Binding a Nonomuraea family I36 peptidase inhibitor

Target sequence, possibly one domain of the protein: MKRSMVRRAGVVALALTSLMAVGATAQADAQRLSSCLGSFCLYEHDDFAGAEQEFLFTSNGCANVGSTLNNKASSMRNPSAGRMQLYTSANCAGSYGYAAAPRSVDGDLTNNGFDNQATSVRRVTP

Starting minibinder sequence: QRVVPDPRLTVRRQVRALQRRVRRAARRYGRANLRLTFRRAADGPYEFELRAGGRSYSYRLTERAFREIRRFARALAAQ

Backbone model:
Amino acid sequence: MKRSMVRRAGVVALALTSLMAVGATAQADAQRLSSCLGSFCLYEHDDFAGAEQEFLFTSNGCANVGSTLNNKASSMRNPSAGRMQLYTSANCAGSYGYAAAPRSVDGDLTNNGFDNQATSVRRVTP
Amino acid sequence: QRVVPDPRLTVRRQVRALQRRVRRAARRYGRANLRLTFRRAADGPYEFELRAGGRSYSYRLTERAFREIRRFARALAAQ
């Protein structure tokens, strides 16, 4: 199935028209979509690079890391007011192995022994 | 459960349909019991996932639809 939004003329030549659906350059659009304002985000590579998963918690509770980033997250941003507990098992089973304080970042989860391990995230009150 | 948007729908219609689905899930299961996640890869698709009632629904979206649903979800979460 072809992508329904690929009908932009001049996609390569005029990256300035990157507001067009699909016709925008993929890399510029990925950066513009990366926003963790009040959310929690996991990143595939150090320093917030690579694939991203953003979690929007409407309440305290658990959410699983999706297959793209499962056991592959290497950095995080927590601009939210919540404390985020990261687990090596799905559904926040067992004990958490890393906790992100409110309004914190970690550019390399290896520094806390948790690189490539996050499988689920629990939001709690600090 | 993975859901692919009908390619014949405009971006606006796709966004409105998803907003309705999220609102229905909020009414049925409670807003506090929804989980909303947004995934993107450097070269890849934009994906929105709604978890409600013990089930997960994934939607592969154009960039424009993804940004609009994310804006909607952030507003919902802030209520």
């Amino acid at each position: 199935m072809k992508r329904s939004m690929v009908r932009r003329a001049g996609v390569v030549a005029l990256a300035l028209t990157s507001l067009m659906a699909v016709g925008a350059t993929a890399q510029a659009d990925a950066q513009r979509l990366s926003s963790c304002l009040g959310s929690f985000c996991l990143y595939e590579h150090d320093d917030f690079a690579g694939a991203e998963q953003e979690f929007l918690f409407t309440s305290n509770g658990c959410a699983n890391v999706g297959s793209t980033l499962n056991n592959k997250a290497s950095s995080m941003r927590n601009p939210s007011a919540g404390r985020m507990q990261l687990y090596t098992s799905a559904n926040c089973a067992g004990s958490y192995g890393y906790a992100a304080a409110p309004r914190s970042v970690d550019g390399d989860l290896t520094n806390n022994g948790f690189d490539n391990q996050a499988t689920s995230v629990r939001r709690v009150t600090p | 459960q993975r859901v692919v948007p009908d390619p014949r729908l405009t971006v606006r219609r796709q966004v409105r349909a998803l907003q309705r689905r999220v609102r229905r899930a909020a009414r049925r299961y409670g807003r506090a019991n929804l989980r909303l996640t947004f995934r993107r890869a450097a070269d890849g698709p934009y994906e929105f996932e709604l978890r409600a009632g013990g089930r997960s629904y994934s939607y592969r979206l154009t960039e424009r639809a993804f940004r609009e649903i994310r804006r909607f979800a952030r507003a919902l979460a802030a209520q």

The site centers on the target's E52–L56 strand, the F57–N60 loop after it and the neighboring G61–N64 strand. The binder lays its first strand along this site, with its second helix alongside. All structures and binding outcomes here come from computation, not measurement. Each candidate is made from, and compared with, the best design so far, called the template. Mutations always refer to the binder.

What does D43T do to predicted affinity for the target?

Result: It leaves it about the same, and the template stays. Neither aspartate nor threonine at this loop position makes steady contact with the target. The pose shifts and binder L36 comes to rest against target L56, with no clear benefit.

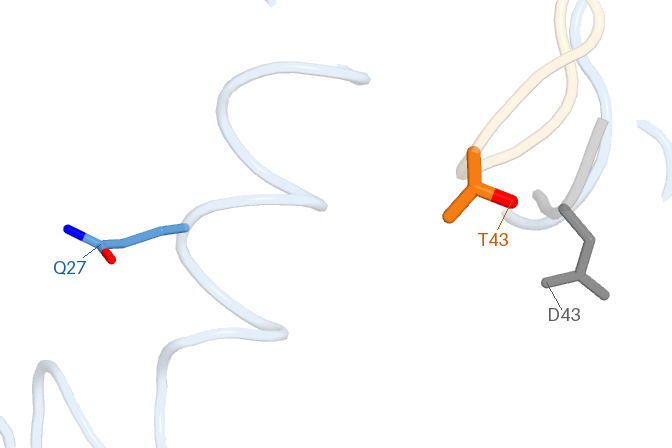
D43T near target Q27, with the old side chain gray, the new one orange and target residues blue. These views use one predicted model apiece and draw its polar contacts as dashes; the text follows the consensus of the predictions, so the two can differ.

Does A41I disrupt the binder's modelled association with the target?

Result: Yes, association is predicted to weaken, so A41 stays. This first-strand alanine only grazes target A51, whereas isoleucine packs against target A51 and T68. The added contact does not explain the loss, but it shows that touching more surface need not help.

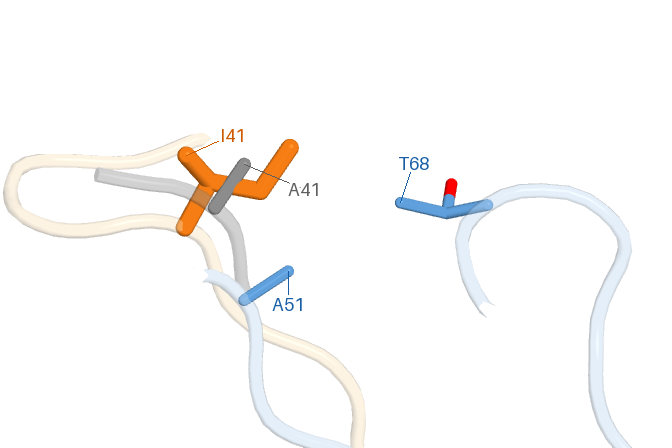
A41I with target A51 and T68.

How does the variant with N33G and A42Q stack up against the template on predicted binding?

Result: Ahead of it, and it becomes the template. Both positions lie in loops. Binder N33 brushes target T58, while glycine makes no steady contact, and position 42 makes none before or after. Glycine might ease a turn in the backbone, but the contacts do not explain the gain, and neither mutation can be credited alone.

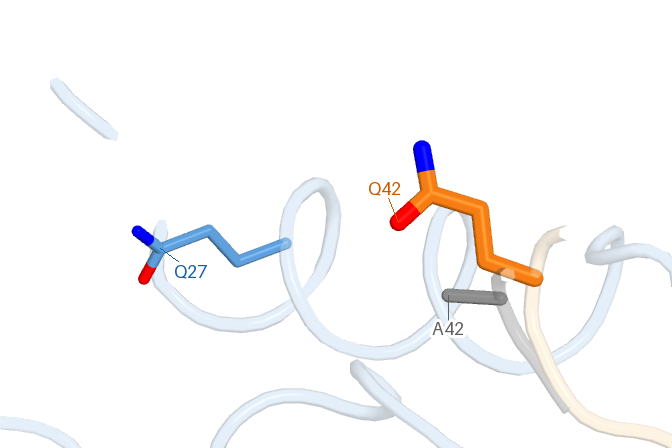
A42Q near target Q27.

What effect does T37I have on computed affinity?

Result: It reduces it, and the mutation is dropped. Threonine in the binder's first strand packs against target F55, but isoleucine meets target Q53 instead. Although binder L36 and F38 gain packing on target L56 and E54, trading an aromatic neighbor for a polar one may suit this nonpolar side chain poorly.

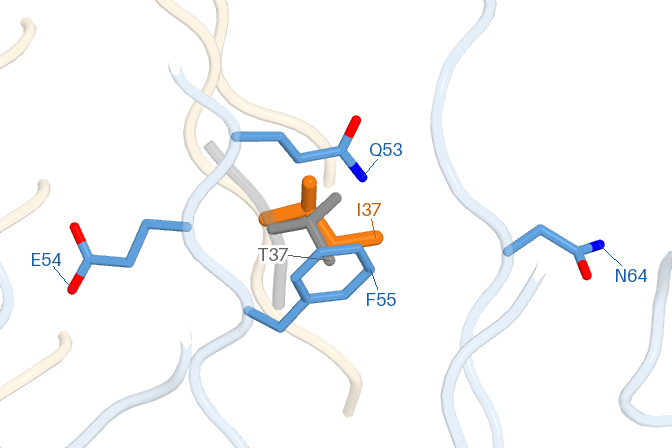
T37I with target Q53, E54, F55 and N64.

Does R35G disrupt the predicted association?

Result: Yes, it does, and R35 stays. This first-strand arginine lies against target F57 and G61 and hydrogen bonds to target S59 and the backbone of N60 and C62. Glycine has no side chain to do that work, which probably explains the loss. Binder L34 also loses its backbone hydrogen bond to target T58, and binder R70 its packing on target E54.

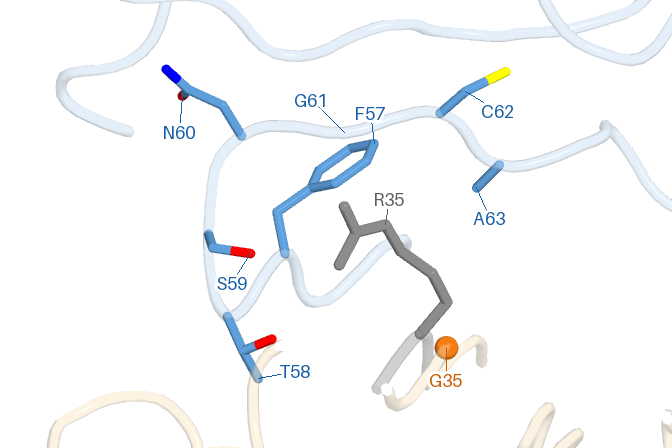
R35G with the target stretch from F57 to A63.

How does the L34V variant compare with the template on modelled binding?

Result: Far behind it, so it is discarded. Binder L34, in the loop entering the first strand, hydrogen bonds through its backbone to target T58. Valine hardly reaches T58, and binder R35 loses its bond to target S59. Since the lost T58 bond belongs to the backbone, leucine may act by positioning the loop.

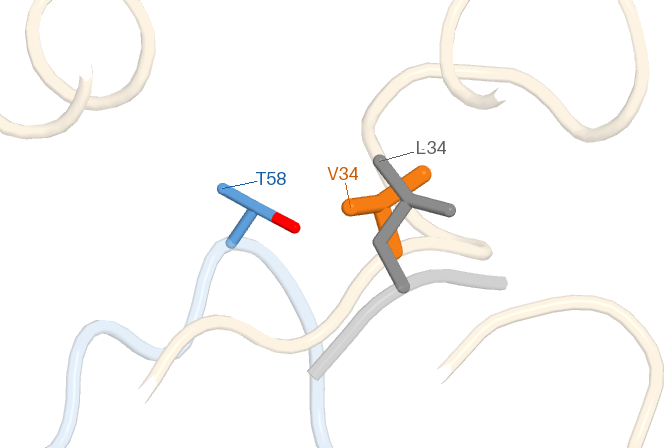
L34V with target T58.

What do R40Q and A73K together do to predicted affinity?

Result: They reduce it sharply, leaving no reliable pose, and neither is kept. In the template, first-strand R40 pairs its backbone with target E52, packs against it and forms a salt bridge with it. Second-helix A73 just touches target L56. Glutamine cannot form the salt bridge, and lysine puts bulk and charge near a nonpolar residue. Either or both could be responsible.

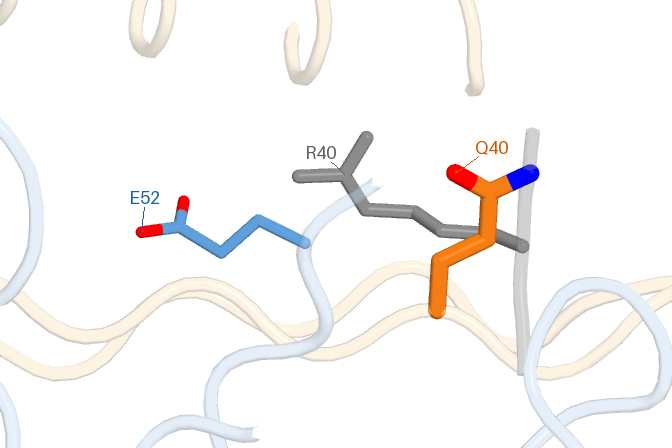
R40Q with target E52.

Does L34Q disrupt the computed association?

Result: Yes, severely in the model, and L34 stays. Glutamine gives up the backbone hydrogen bond to target T58 and makes only a glancing contact, while binder R31 stops packing on T58. A polar side chain apparently holds this loop in place no better than the shorter valine.

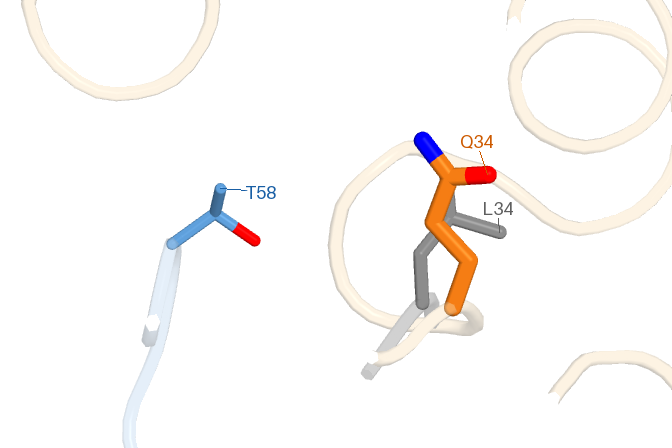
L34Q with target T58.

How does the variant with L34R and R51Y stack up on predicted binding?

Result: Far behind the template, which is retained. Arginine at 34 loses the backbone bond to target T58, binder R31 loses its packing there, and binder R35 loses its bonds to target S59 and N60. Position 51, in the second strand, has no steady contact as either residue. The damage resembles that from the other L34 mutations, though R51Y may contribute.

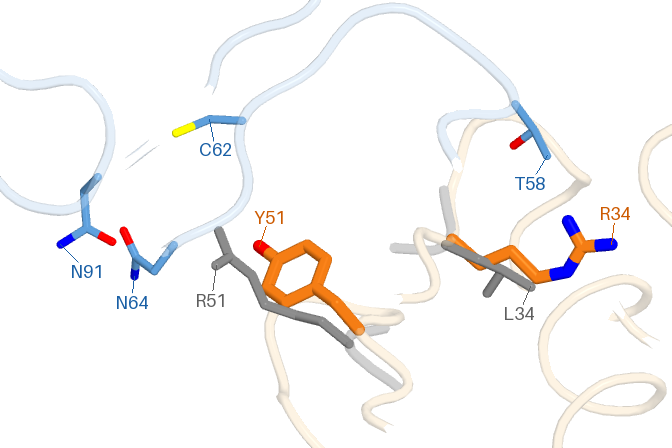
L34R and R51Y with target T58, C62, N64 and N91.

What does R70E do to modelled affinity?

Result: It cuts it greatly, with no dependable pose, so R70 stays. From the second helix, this arginine forms salt bridges with target E52 and E54 and packs against E54. Glutamate would face those acidic residues with a negative charge of its own, probably turning attraction into repulsion.

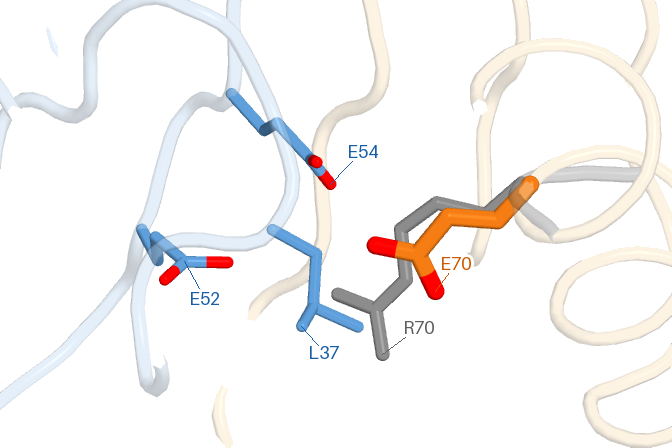
R70E with target L37, E52 and E54.

Does R39K disrupt the predicted association?

Result: Yes, it weakens it, and the template is unchanged. Arginine at this first-strand position packs against target Q53 and G66, while lysine retains only Q53. The charge is preserved, so the cost may come from a smaller side chain giving up contact with nothing in exchange.

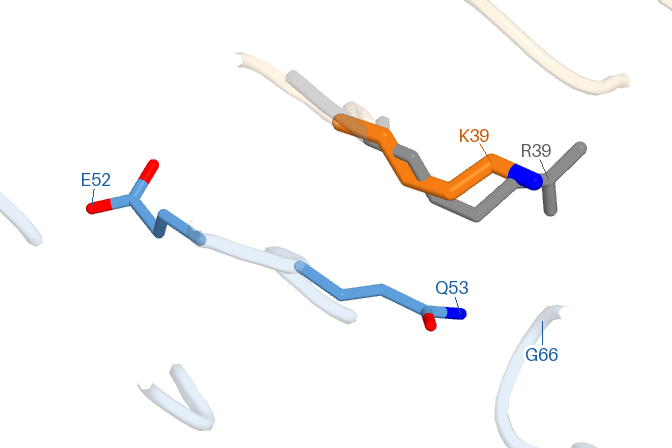
R39K with target E52, Q53 and G66.

How does the T37H variant compare with the template on computed binding?

Result: Far behind it, and it is set aside. Histidine packs on target F55 as threonine does, and binder L36 gains contact with target L56. However, binder R31 loses its packing on target T58, binder R70 its packing on target E54, and binder R35 its bond to the target C62 backbone. Reaching F55 is evidently not enough, perhaps because the rigid, polar ring unsettles the surrounding fit.

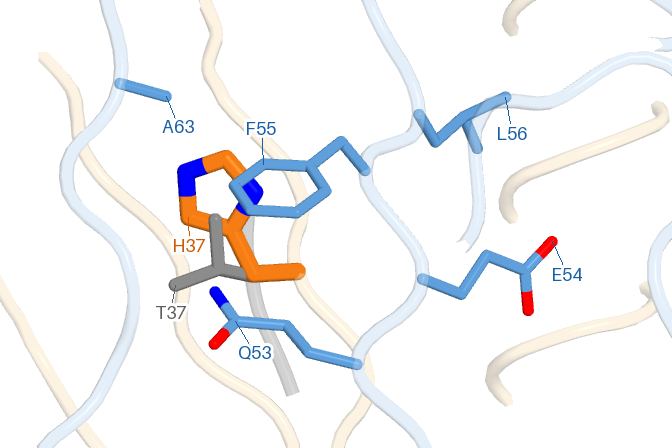
T37H with target Q53 through L56 and A63.

What effect does R39F have on predicted affinity?

Result: It raises it, and this candidate becomes the template. Phenylalanine leaves the arginine's partners, target Q53 and G66, for target A51 and T68, whose methyl groups plausibly suit a nonpolar ring. Binder L36 gains packing on target L56, while binder R70 loses packing on target E54. A41I reaches the same pair without benefit, so the direction of approach may matter.

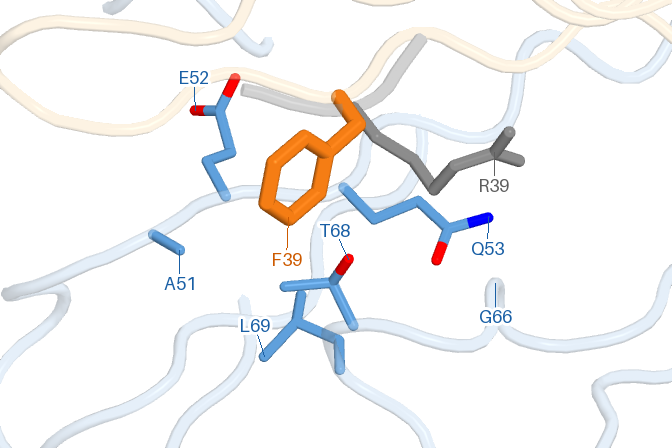
R39F with target A51, E52, Q53, G66, T68 and L69.

Does T37L disrupt the modelled association?

Result: No, association is predicted to improve, and T37L joins the template. Leucine keeps threonine's contact with target F55. Binder R35 now packs on target A63, and binder F38 adds packing on target E54 and a backbone hydrogen bond to target Q53. Leucine seems to offer F55 a nonpolar partner whose shape lets the strand settle, unlike isoleucine or histidine.

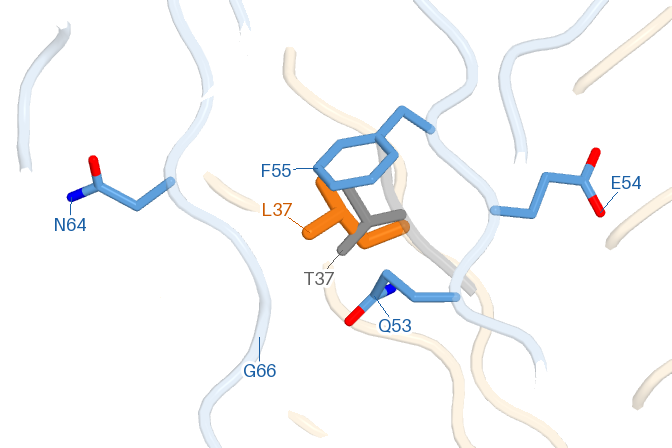
T37L with target Q53, E54, F55, N64 and G66.

How does the variant with F38Y and A73L stack up on predicted binding?

Result: Far behind the template, without a trustworthy pose, so both mutations are dropped. In the template, first-strand F38 bonds through its backbone to target Q53 and E54 and packs against E54 and L56. Binder A73 also skims target L56. An added hydroxyl or a larger helix side chain could crowd this spot, but the two effects cannot be separated.

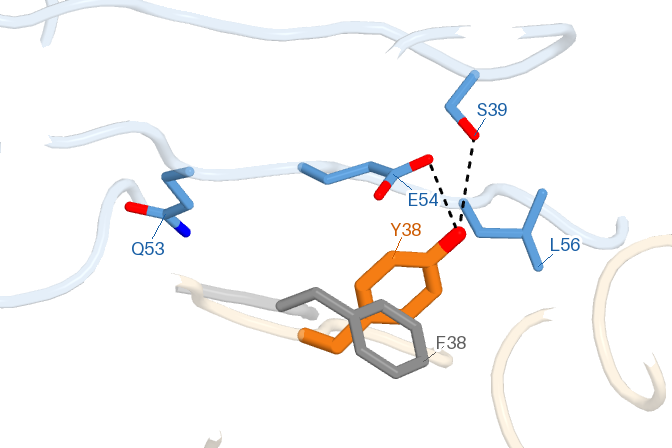
F38Y with target S39, Q53, E54 and L56.

What does L34V do to computed affinity now that the template carries F39 and L37?

Result: It reduces it, and leucine stays. The backbone bond from position 34 to target T58 again gives way to a faint contact. Binder R31 gains a bond to the T58 backbone, but binder A32 loses its bond to target S59, and binder L36 and A77 lose their packing on target L56. The loop still appears to depend on leucine.

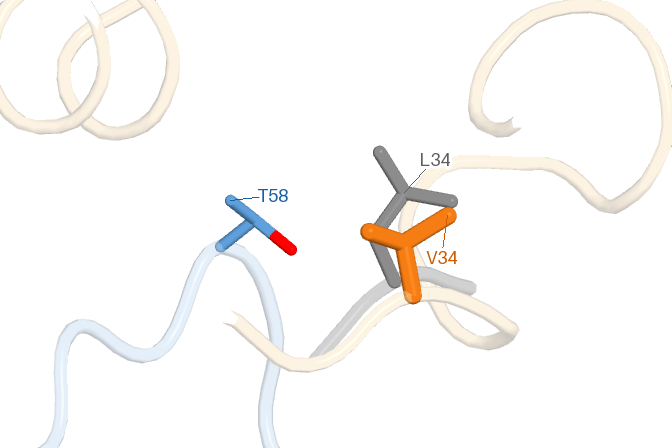
L34V with target T58.

Does A77D disrupt the predicted association?

Result: Yes, strongly, so A77 is retained. Both alanine and aspartate at this second-helix position pack against target L56, but a carboxylate is probably costly to shield from water beside a leucine. Binder R74 also shifts its packing from target L56 to target L37.

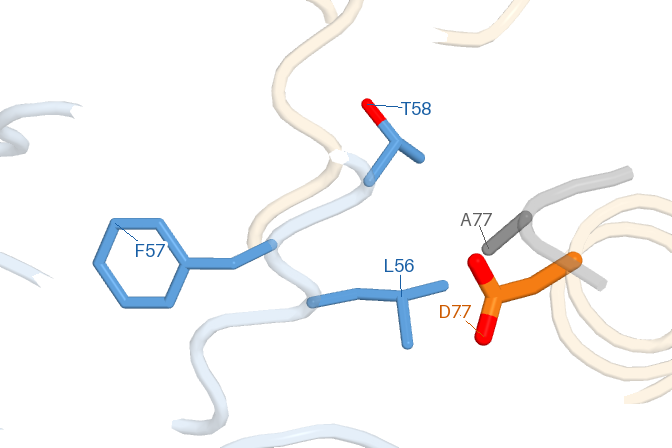
A77D with target L56, F57 and T58.

How does the L36N variant compare with the template on modelled binding?

Result: Far behind it, with no credible pose, and it is discarded. In the template, first-strand L36 both pairs its backbone with target L56 and packs against it. Asparagine is polar and less inclined to form strands, so it may undermine both interactions.

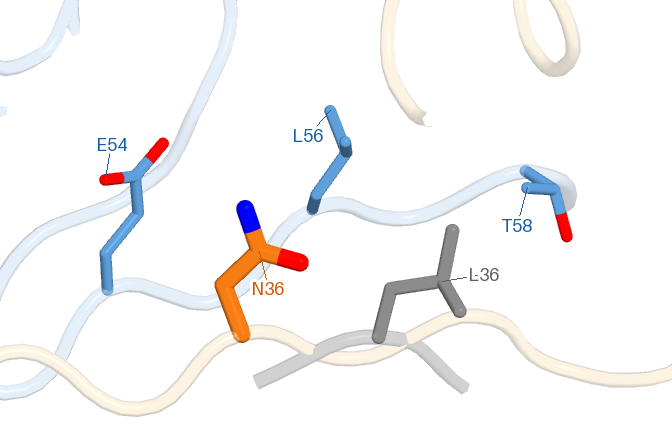
L36N laid onto the template's pose, with target E54, L56 and T58.

What do A32N and L37I together do to predicted affinity?

Result: They reduce it greatly, and neither is kept. In the binder loop, asparagine keeps alanine's backbone bond to target S59 and adds packing there. Isoleucine at 37 again meets target Q53 instead of F55. Binder R35 loses its bond to target S59 and its packing on A63, and binder F38 its bond to target Q53. The echo of T37I suggests isoleucine contributes, but A32N is not tested alone.

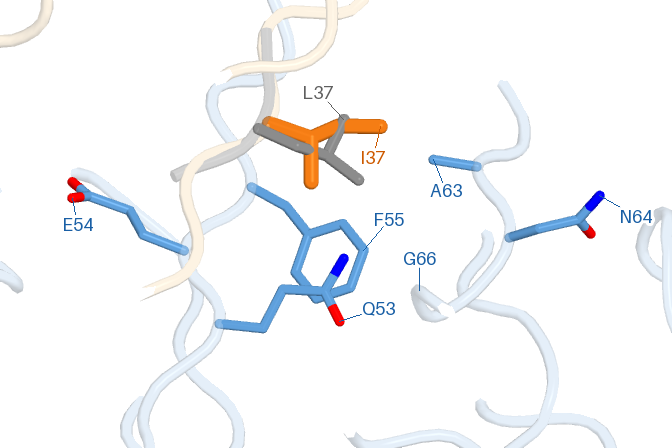
L37I with target Q53, E54, F55, A63, N64 and G66.

The best design overall carries N33G, T37L, R39F and A42Q. It is predicted to bind far better than the starting design, with a confidently modelled interface.

Final sequence: QRVVPDPRLTVRRQVRALQRRVRRAARRYGRAGLRLLFFRAQDGPYEFELRAGGRSYSYRLTERAFREIRRFARALAAQ

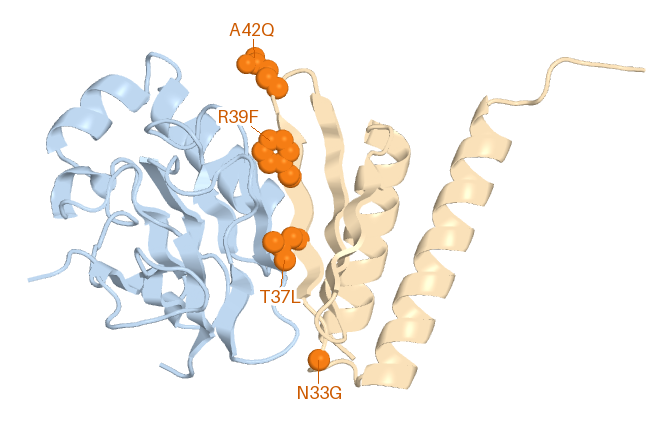
The final complex, with the target pale blue, the binder pale orange and the side chains that differ from the start as orange spheres.

For this target, the predictions favor a binder strand whose L36, F38 and R40 pair their backbones with target L56, E54 and E52. They favor leucine at binder position 34 to support the loop at target T58, and arginine at 35 to reach the target's F57–A63 stretch. Nonpolar side chains are preferred at binder 36 and 77 against target L56, leucine at 37 against target F55, and phenylalanine at 39 against target A51 and T68. Binder R40, R70 and R74 supply positive charge opposite target E52 and E54, though only R70 is tested alone.

The predictions argue against acidic residues at binder 70 or 77, asparagine at 36, glycine at 35, isoleucine or histidine at 37, lysine at 39, isoleucine at 41 and every replacement tried for L34. Enlarging binder A73 also looks risky, but that evidence comes only from paired mutations.